A nanobody against KaiB

An isoleucine on a strand of the circadian clock protein KaiB lies at the heart of this site, with a helix alongside and acidic and basic side chains around it. The binder is a 116-residue nanobody. The structures and effects described here all come from computer prediction, and real binding may differ.

Target sequence: MTADALSLRLYVAGDGPNSREAIANLEAIRRDYLAVPCEVEIIDVFETPQRALEEGVLLTPMLVVERAGSREMIVGSLSEPGRVLARIGLGRGAGP

Starting nanobody: QVQLQESGGGLVQPGGSLRLSCAASGDIRSFYSLGWYRQSPGKQRELVATIYGEITTNHVYSVKGRFTISRENAKNAWYLQMNSLKPEDTGVYYCHARDRDRVDSWGQGTQVTVSS

The predicted pose of the binder on its target:
């Protein structure tokens, strides 16, 4: 992974309402705001619980944002896309 | 219940490529997830890759960067592009879909053999 690679991993628990909302919001963020390719994944903890365990995910939905060796976690269904964009450096017009 | 049929398997040398296709008898836009599983000889079936909506996930670490799952809604189909194949990728590959009523649909499987 390059030093500027952005990775987003959304952990969900099945296809309940919170999961659907989180997935839809992540799709919108990827489609509307991410100008460069980045790694975006969805992990369903009922299908692959080991991945949640290995990453220390305690709540779902949970977005794990990884960039340049740092990790941040955002709890919930991503209903505030500005908060997500700020964490990945897009919501504030991150300058040079 | 939607019927699924795999195609595209076969015998290939190490380093080669195959593209698996899954054709569905119904509209794939209604599914919660579309995926590919594989079962290698002597091992349990494992989830390889999944599409949730527009977002894809690779579940097997050793295939990351080599396998790509994709979908084509107009054809009611999804695919697994397998590049840089290795002998350990040998197995039966199954397509899978789960609808929003939690009903699973499975293909019958297609053999992939990677051997020199």
């Amino acid at each position: 992974m390059t030093a500027d690679a952005l990775s987003l991993r959304l952990y969900v628990a099945g296809d309940g309402p919170n999961s659907r909302e989180a997935i839809a919001n992540l799709e919108a963020i990827r489609r509307d705001y991410l100008a460069v390719p980045c790694e975006v994944e969805i992990i369903d903890v009922f299908e692959t619980p080991q991945r949640a365990l290995e990453e220390g995910v305690l709540l779902t939905p949970m977005l794990v944002v990884e960039r340049a060796g740092s990790r941040e976690m955002i709890v919930g269904s991503l209903s505030e896309p500005g908060r997500v964009l700020a964490r990945i450096g897009l919501g504030r017009g991150a300058g040079p | 219940q939607v019927q699924l049929q795999e195609s595209g398997g076969g015998l290939v040398q190490p380093g080669g490529s195959l593209r698996l296709s899954c054709a569905a008898s119904g509209d794939i836009r209604s599914f919660y997830s579309l995926g590919w599983y594989r079962q290698s000889p002597g091992k349990q079936r494992e989830l390889v890759a999944t599409i949730y909506g527009e977002i894809t996930t690779n579940h097997v670490y050793s295939v990351k960067g080599r396998f790509t799952i994709s979908r084509e809604n107009a054809k009611n189909a999804w695919y697994l592009q397998m590049n840089s194949l290795k002998p350990e990728d040998t197995g039966v590959y199954y397509c899978h879909a789960r609808d929003r009523d939690r009903v699973d649909s499975w293909g019958q499987g297609t053999q992939v053999t990677v051997s020199s």

Numbering runs sequentially along each chain and follows no antibody scheme. Substitutions are always in the binder, and each step is compared with the parent sequence, the best design up to that point.

Step 1. Y32R replaces a CDR1 tyrosine that hydrogen-bonds to the backbone of target G14 and to D44 while resting against D15. Relative to the parent sequence, predicted affinity is sharply lowered. The model finds no reliable placement for the binder. Arginine might seem suited to two aspartates, but the pocket probably needs the flat ring, and target R20 is nearby. The parent is kept.

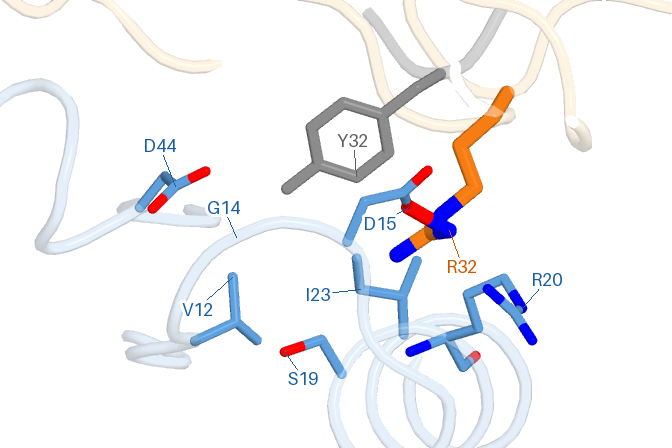
Y32R near target G14, D15, R20 and D44, with the old side chain gray, the new one orange and target residues blue. These views use one predicted model apiece and draw its polar contacts as dashes; only those that persist from model to model count as bonds in the text.

Step 2. Y32E/I55R changes the same tyrosine along with CDR2 I55, which lies against target L26 and E27 on the helix and V40, E41 and I42 on the strand. The pair is flagged for a large predicted affinity loss. No dependable complex forms. Both substitutions put charge where a largely nonpolar side chain sat, and either could be responsible. Neither is kept.

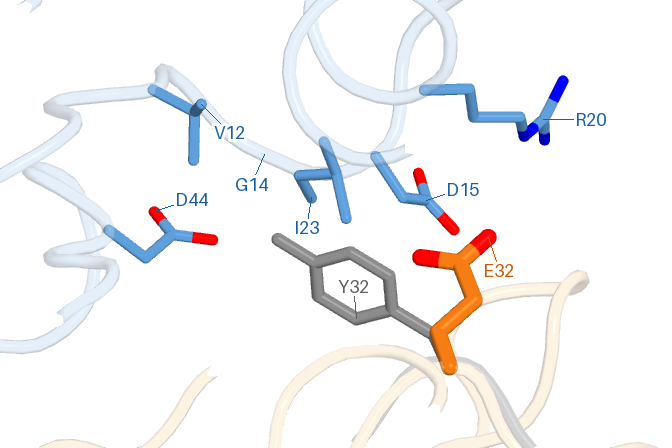
Y32E, overlaid on the parent's pose, near target G14, D15 and D44.

Step 3. Y32F/T56P removes the hydroxyl from the ring that meets target G14, D15 and D44, and puts proline in place of a CDR2 threonine that only grazes target V40 and E41. In this variant, the binder's hold on the target is predicted to be stronger. F32 gives up the hydrogen bonds but stays against all three residues and adds target I23, while P56 remains peripheral. Better nonpolar packing or a stiffer CDR2 could explain the gain. Both substitutions are carried forward.

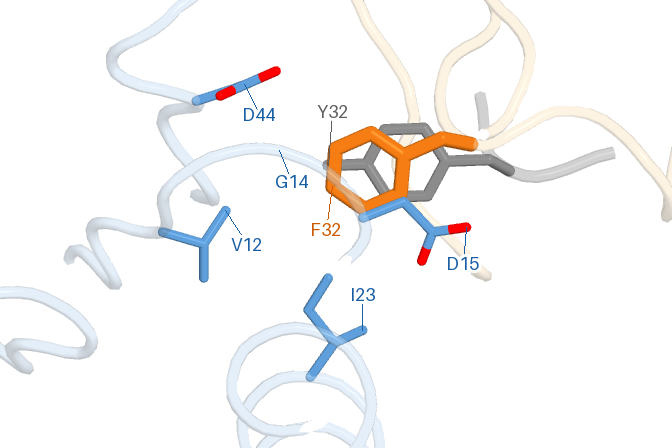
Y32F among target G14, D15, I23 and D44.

Step 4. I55R, now alone, replaces the isoleucine lodged between target L26 and E27 and the strand from V40 to I42. It makes the nanobody a much poorer predicted binder than the parent sequence. The model cannot settle on a binding mode. Despite the glutamates at its rim, this groove has a hydrophobic floor that probably cannot accommodate a long, charged side chain. This substitution could by itself account for step 2, and I55 stays.

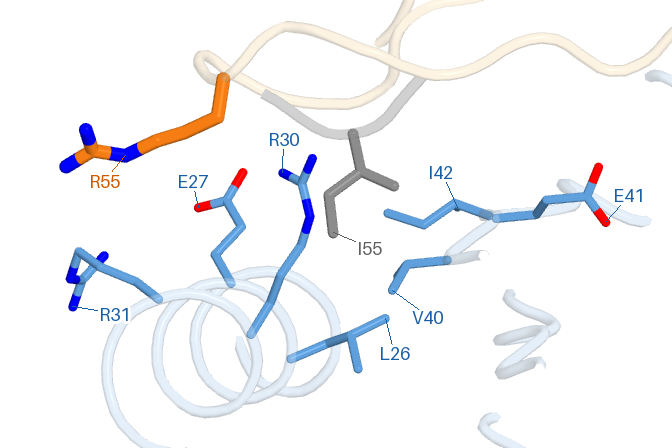
I55R, overlaid on the parent's pose, near target L26, E27, V40 and I42.

Step 5. E54N/I55F alters the same groove residue and its CDR2 neighbor, whose backbone hydrogen-bonds to target E27. With both in place, the target is predicted to be engaged far worse than by the parent. F55 still occupies the groove, gaining target R30 and losing E41, but N54 hardly reaches E27. The whole binder shifts, and its Y52 loses target D44 and E47 while meeting I23. The ring may be too bulky, although the two effects cannot be separated. The pair is dropped.

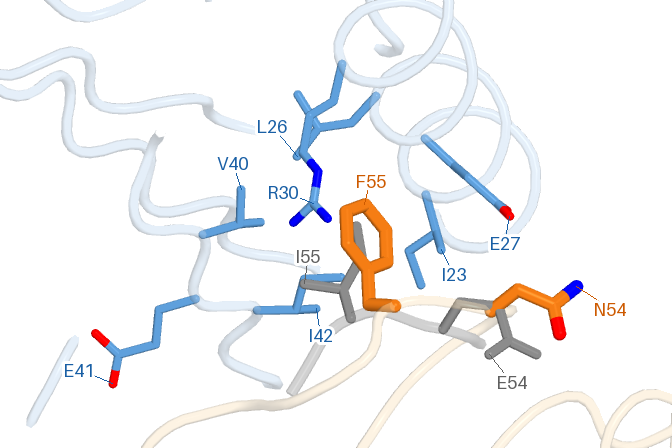
E54N/I55F beside target L26, E27, R30, V40 and I42.

Step 6. Consider S33R, at a CDR1 serine that scarcely reaches target E47. Predicted affinity is raised relative to the parent sequence. R33 lies along E47 and forms a salt bridge with it, the likely source of the gain. Other contacts rearrange: binder F32 trades target G14 for R20, binder Y52 leaves target D44 and E47 for I23, and the backbone of binder R100 hydrogen-bonds to target R20. S33R joins the parent.

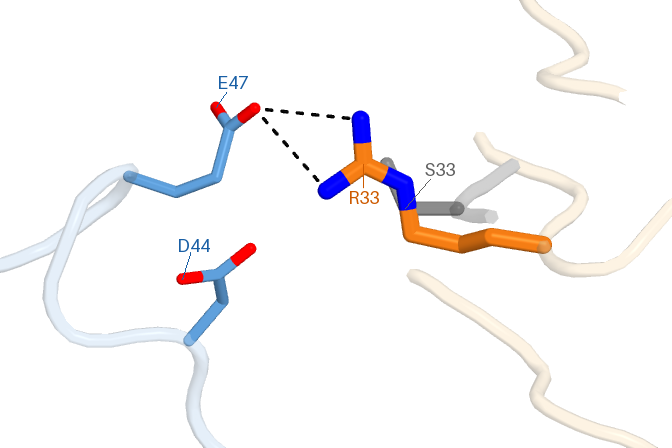
S33R near target D44 and E47.

Step 7. F32L/Y52W shrinks the CDR1 residue that sits against target D15, R20 and I23, and enlarges the CDR2 ring that covers target I23 and I42. The flag here is a large expected drop in affinity. L32 retains only D15, W52 keeps both isoleucines, and the backbone hydrogen bond from binder R100 to target R20 disappears. Leucine may underfill its pocket, and tryptophan may crowd its surroundings. Neither is retained.

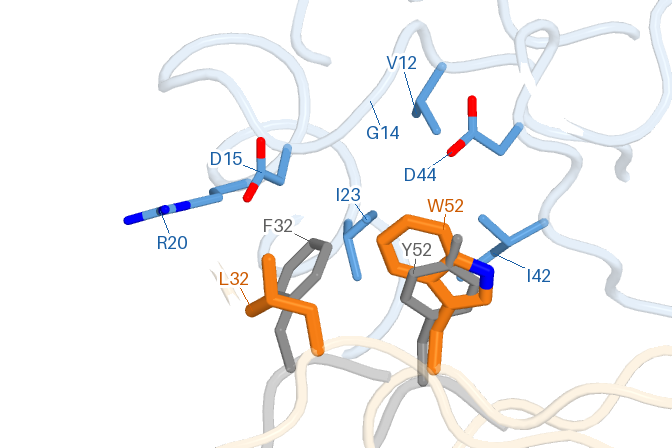
F32L/Y52W near target D15, R20, I23 and I42.

Step 8. G53H/I55N adds a side chain to a CDR2 glycine at the edge of target E27, and makes polar the residue touching target L26, E27, R30, V40 and I42. In this variant, the modelled hold on the target is much weaker. No trustworthy pose emerges. Asparagine is close to isoleucine in size but suits a hydrophobic groove poorly, and histidine could also distort the loop. The parent is unchanged.

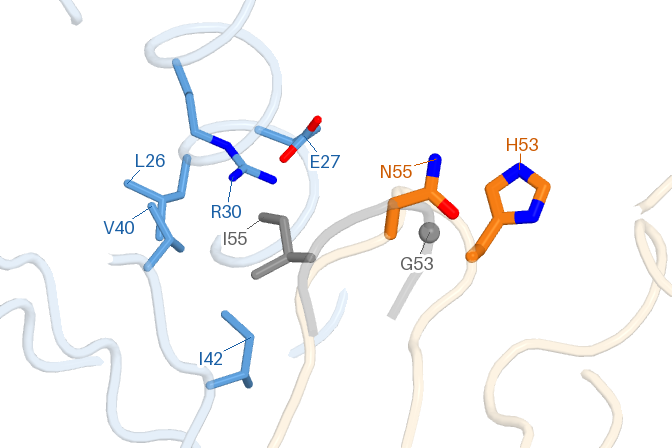
G53H/I55N near target L26, E27, R30, V40 and I42.

Step 9. R33S/T57Y removes the arginine paired with target E47 and replaces a CDR2 threonine that rests on target E41 and hydrogen-bonds to the backbone of I42. Relative to the parent sequence, this is predicted to be a far poorer binder. Its placement is uncertain. Earlier designs docked with S33, so the reversion alone seems an incomplete explanation, and tyrosine may fit badly against the strand. Both are discarded.

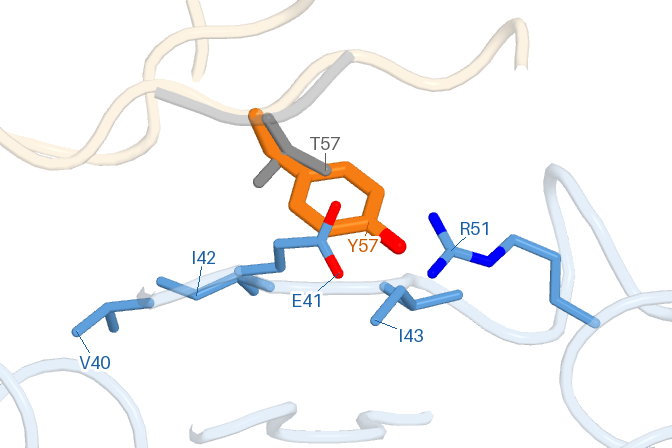
T57Y, overlaid on the parent's pose, near target E41, I42 and R51.

Step 10. F32L by itself exchanges the ring against target D15, R20 and I23 for a branched aliphatic side chain. With it in place, the target is engaged worse in the prediction. L32 reaches D15 and R20 but misses I23, and binder R100 again loses its hydrogen bond to target R20. Hydrophobicity apparently needs the reach of a ring here. The loss is smaller than in step 7, which suggests that Y52W carried its own cost. F32 stays.

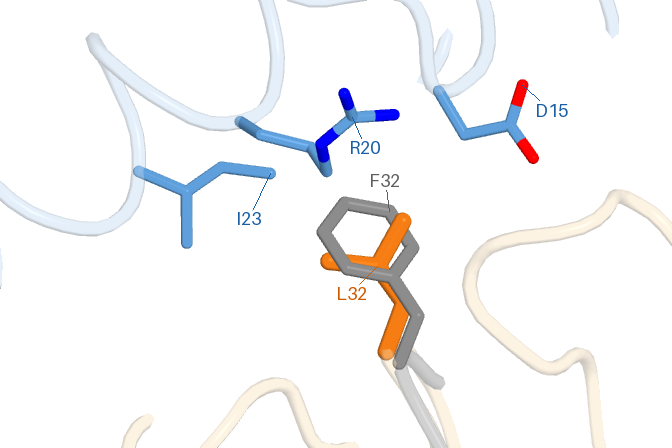
F32L against target D15, R20 and I23.

Step 11. Consider F31L/R98K, which changes a CDR1 residue with no lasting target contact and a CDR3 arginine that brushes target D15 and E47. Computed affinity is raised over the parent sequence. L31 also stays clear of the target, and K98 only skims D15. The contacts do not explain the gain. Both substitutions are carried forward.

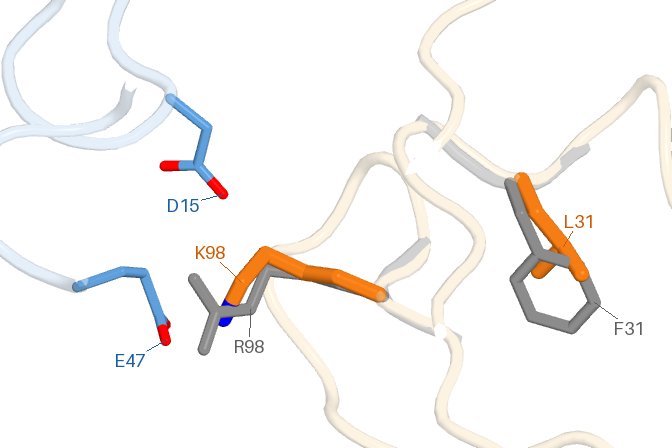
F31L/R98K with target D15 and E47.

Step 12. Y52S/D99W removes the ring over target I23 and I42 and enlarges a CDR3 aspartate that has only marginal contact with target R20. The pair is flagged for a severe predicted loss of affinity. The binder no longer docks convincingly. Serine would leave the two isoleucines uncovered, a plausible cause, though the bulk of W99 may contribute. The parent stands.

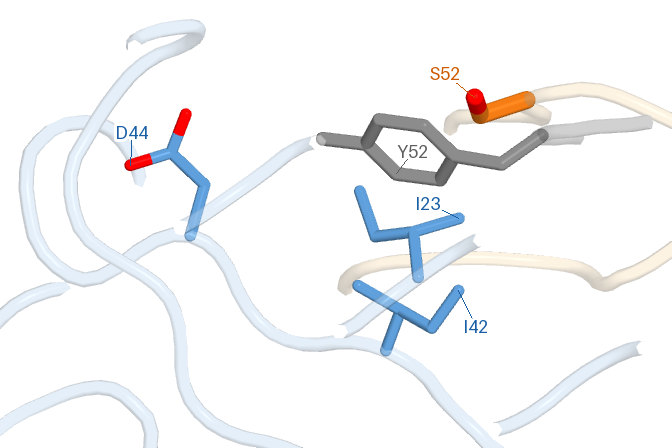
Y52S near target I23, I42 and D44.

Step 13. R33L puts a nonpolar side chain in place of the arginine that lies along target E47 and pairs with its charge. In this variant, the binder's predicted hold is far weaker. L33 makes no consistent contact with the target. The salt bridge is gone, and a hydrophobic group is probably a poor neighbor for the unpaired carboxylate. R33 is kept.

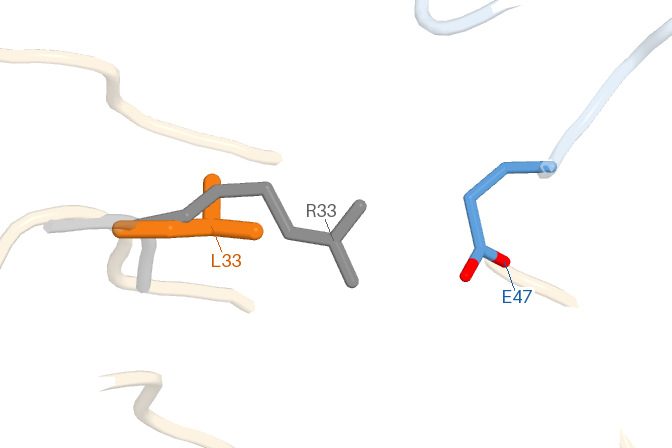
R33L beside target E47.

Step 14. R33L/G53R combines that replacement of the partner of target E47 with an arginine at the glycine bordering target E27. Together they make a much poorer binder than the parent sequence, according to the model. No reliable complex is found. R33L is already costly, so little can be said of R53 except that a new positive charge near E27 does not compensate. Neither is adopted.

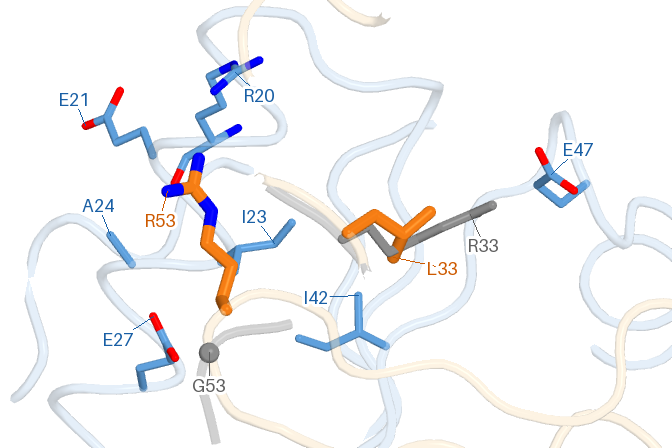
R33L/G53R, overlaid on the parent's pose, near target I23, E27 and E47.

Step 15. R100I/R102K changes two CDR3 arginines. R100 hydrogen-bonds through its backbone to target R20 while bringing a like charge close to it, and R102 rests on target D15 in a salt bridge. With both substitutions in place, the target is predicted to be engaged better. I100 leans on R20, K102 has no persistent contact, and the backbone of binder D101 now hydrogen-bonds to target D15, despite their like charges. Relief of repulsion at R20 may outweigh the lost salt bridge, but neither change is tested alone. Both enter the parent sequence.

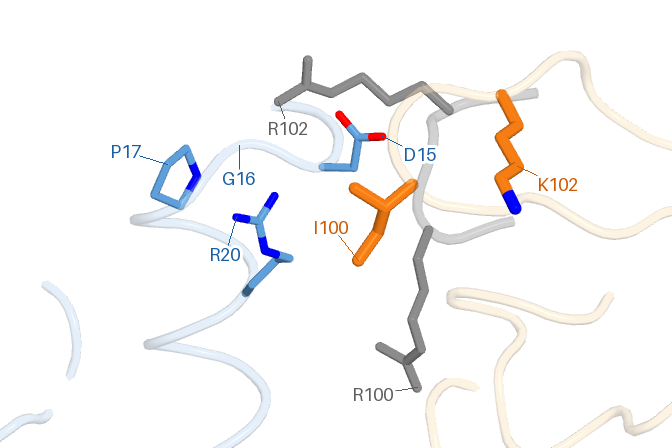
R100I/R102K near target D15, P17 and R20.

Step 16. Consider D101S, at the CDR3 aspartate that has both a backbone hydrogen bond and a charge conflict with target D15. Predicted affinity is neither appreciably raised nor lowered. S101 makes only glancing contact with D15. Losing the bond may offset losing the repulsion, or both may matter little. The parent keeps D101.

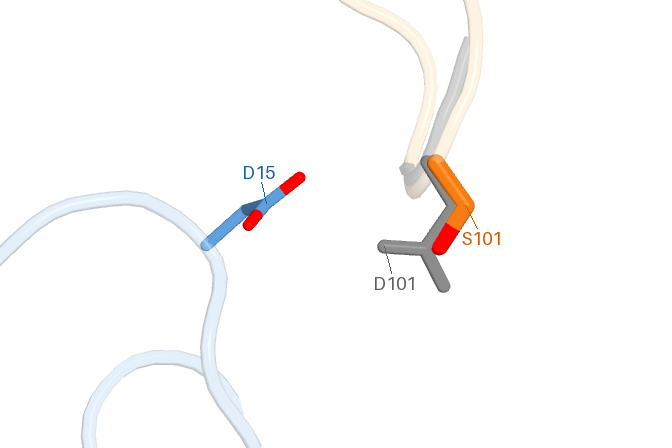
D101S beside target D15.

Step 17. R33N/T50I neutralizes the partner of target E47 and replaces a CDR2 threonine on the fringe of target I42. The flag is a large computed affinity loss. The binder's position becomes uncertain. Asparagine is polar but lacks the length and charge for the salt bridge, and any effect of I50 cannot be told apart. The pair is set aside.

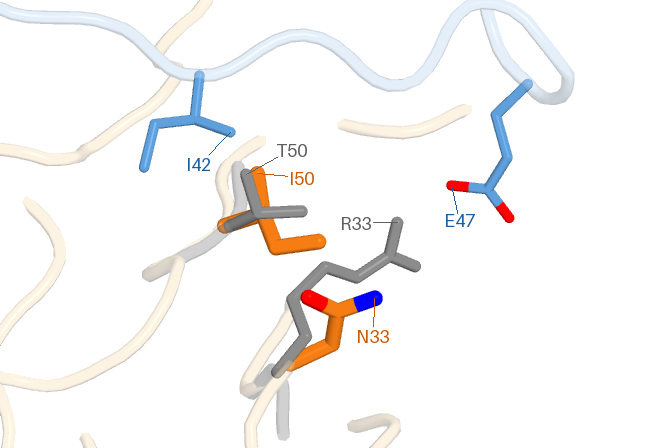
R33N/T50I, overlaid on the parent's pose, near target I42 and E47.

Step 18. D99E/D101N lengthens a CDR3 aspartate that just reaches target D15 and neutralizes the one whose backbone bonds to it. In this variant, the expected hold on the target is essentially unchanged. E99 and N101 both sit at the margin of D15. As in step 16, this edge of the interface seems tolerant. The parent is retained.

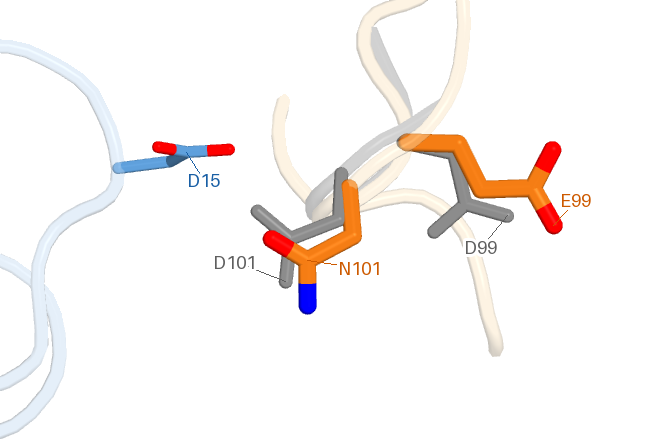
D99E/D101N near target D15.

The best design is the one from step 15. It carries F31L/Y32F/S33R/T56P/R98K/R100I/R102K, has a confidently modelled interface, and is predicted to bind far better than the starting nanobody.

Final sequence: QVQLQESGGGLVQPGGSLRLSCAASGDIRSLFRLGWYRQSPGKQRELVATIYGEIPTNHVYSVKGRFTISRENAKNAWYLQMNSLKPEDTGVYYCHAKDIDKVDSWGQGTQVTVSS

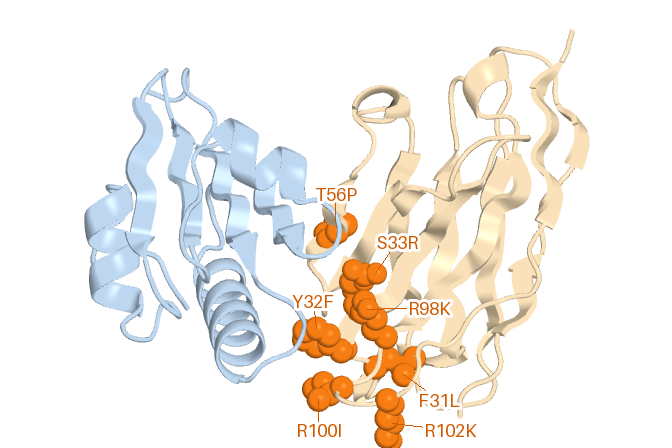
The final complex, with the target pale blue, the binder pale orange and side chains that differ from the start as orange spheres.

The predictions favor a hydrophobic core with well-placed polar contacts around it. Binder position 55 wants a compact nonpolar side chain, isoleucine here, in the groove lined by target L26, V40 and I42. Position 32 wants an aromatic ring against target D15, R20 and I23, and tyrosine at 52 covers target I23 and I42. Arginine at 33 pairs with target E47, which binder framework residues Y37 and L47 also touch.

The best design also keeps the backbone bonds from binder E54 to target E27 and R30 and from binder N58 to target R51, the bond from binder T57 to the backbone of target I42, and a salt bridge from binder K64 to target E39. None of these is tested in isolation. In CDR3, a nonpolar residue at 100 appears to suit target R20, while 101 accepts several small polar residues.

The predictions argue against arginine at 32 or 55, leucine at 32 and giving up the positive charge at 33. On the weaker evidence of paired substitutions, they also discourage resizing 52, putting a polar or bulky residue at 55, and enlarging 57.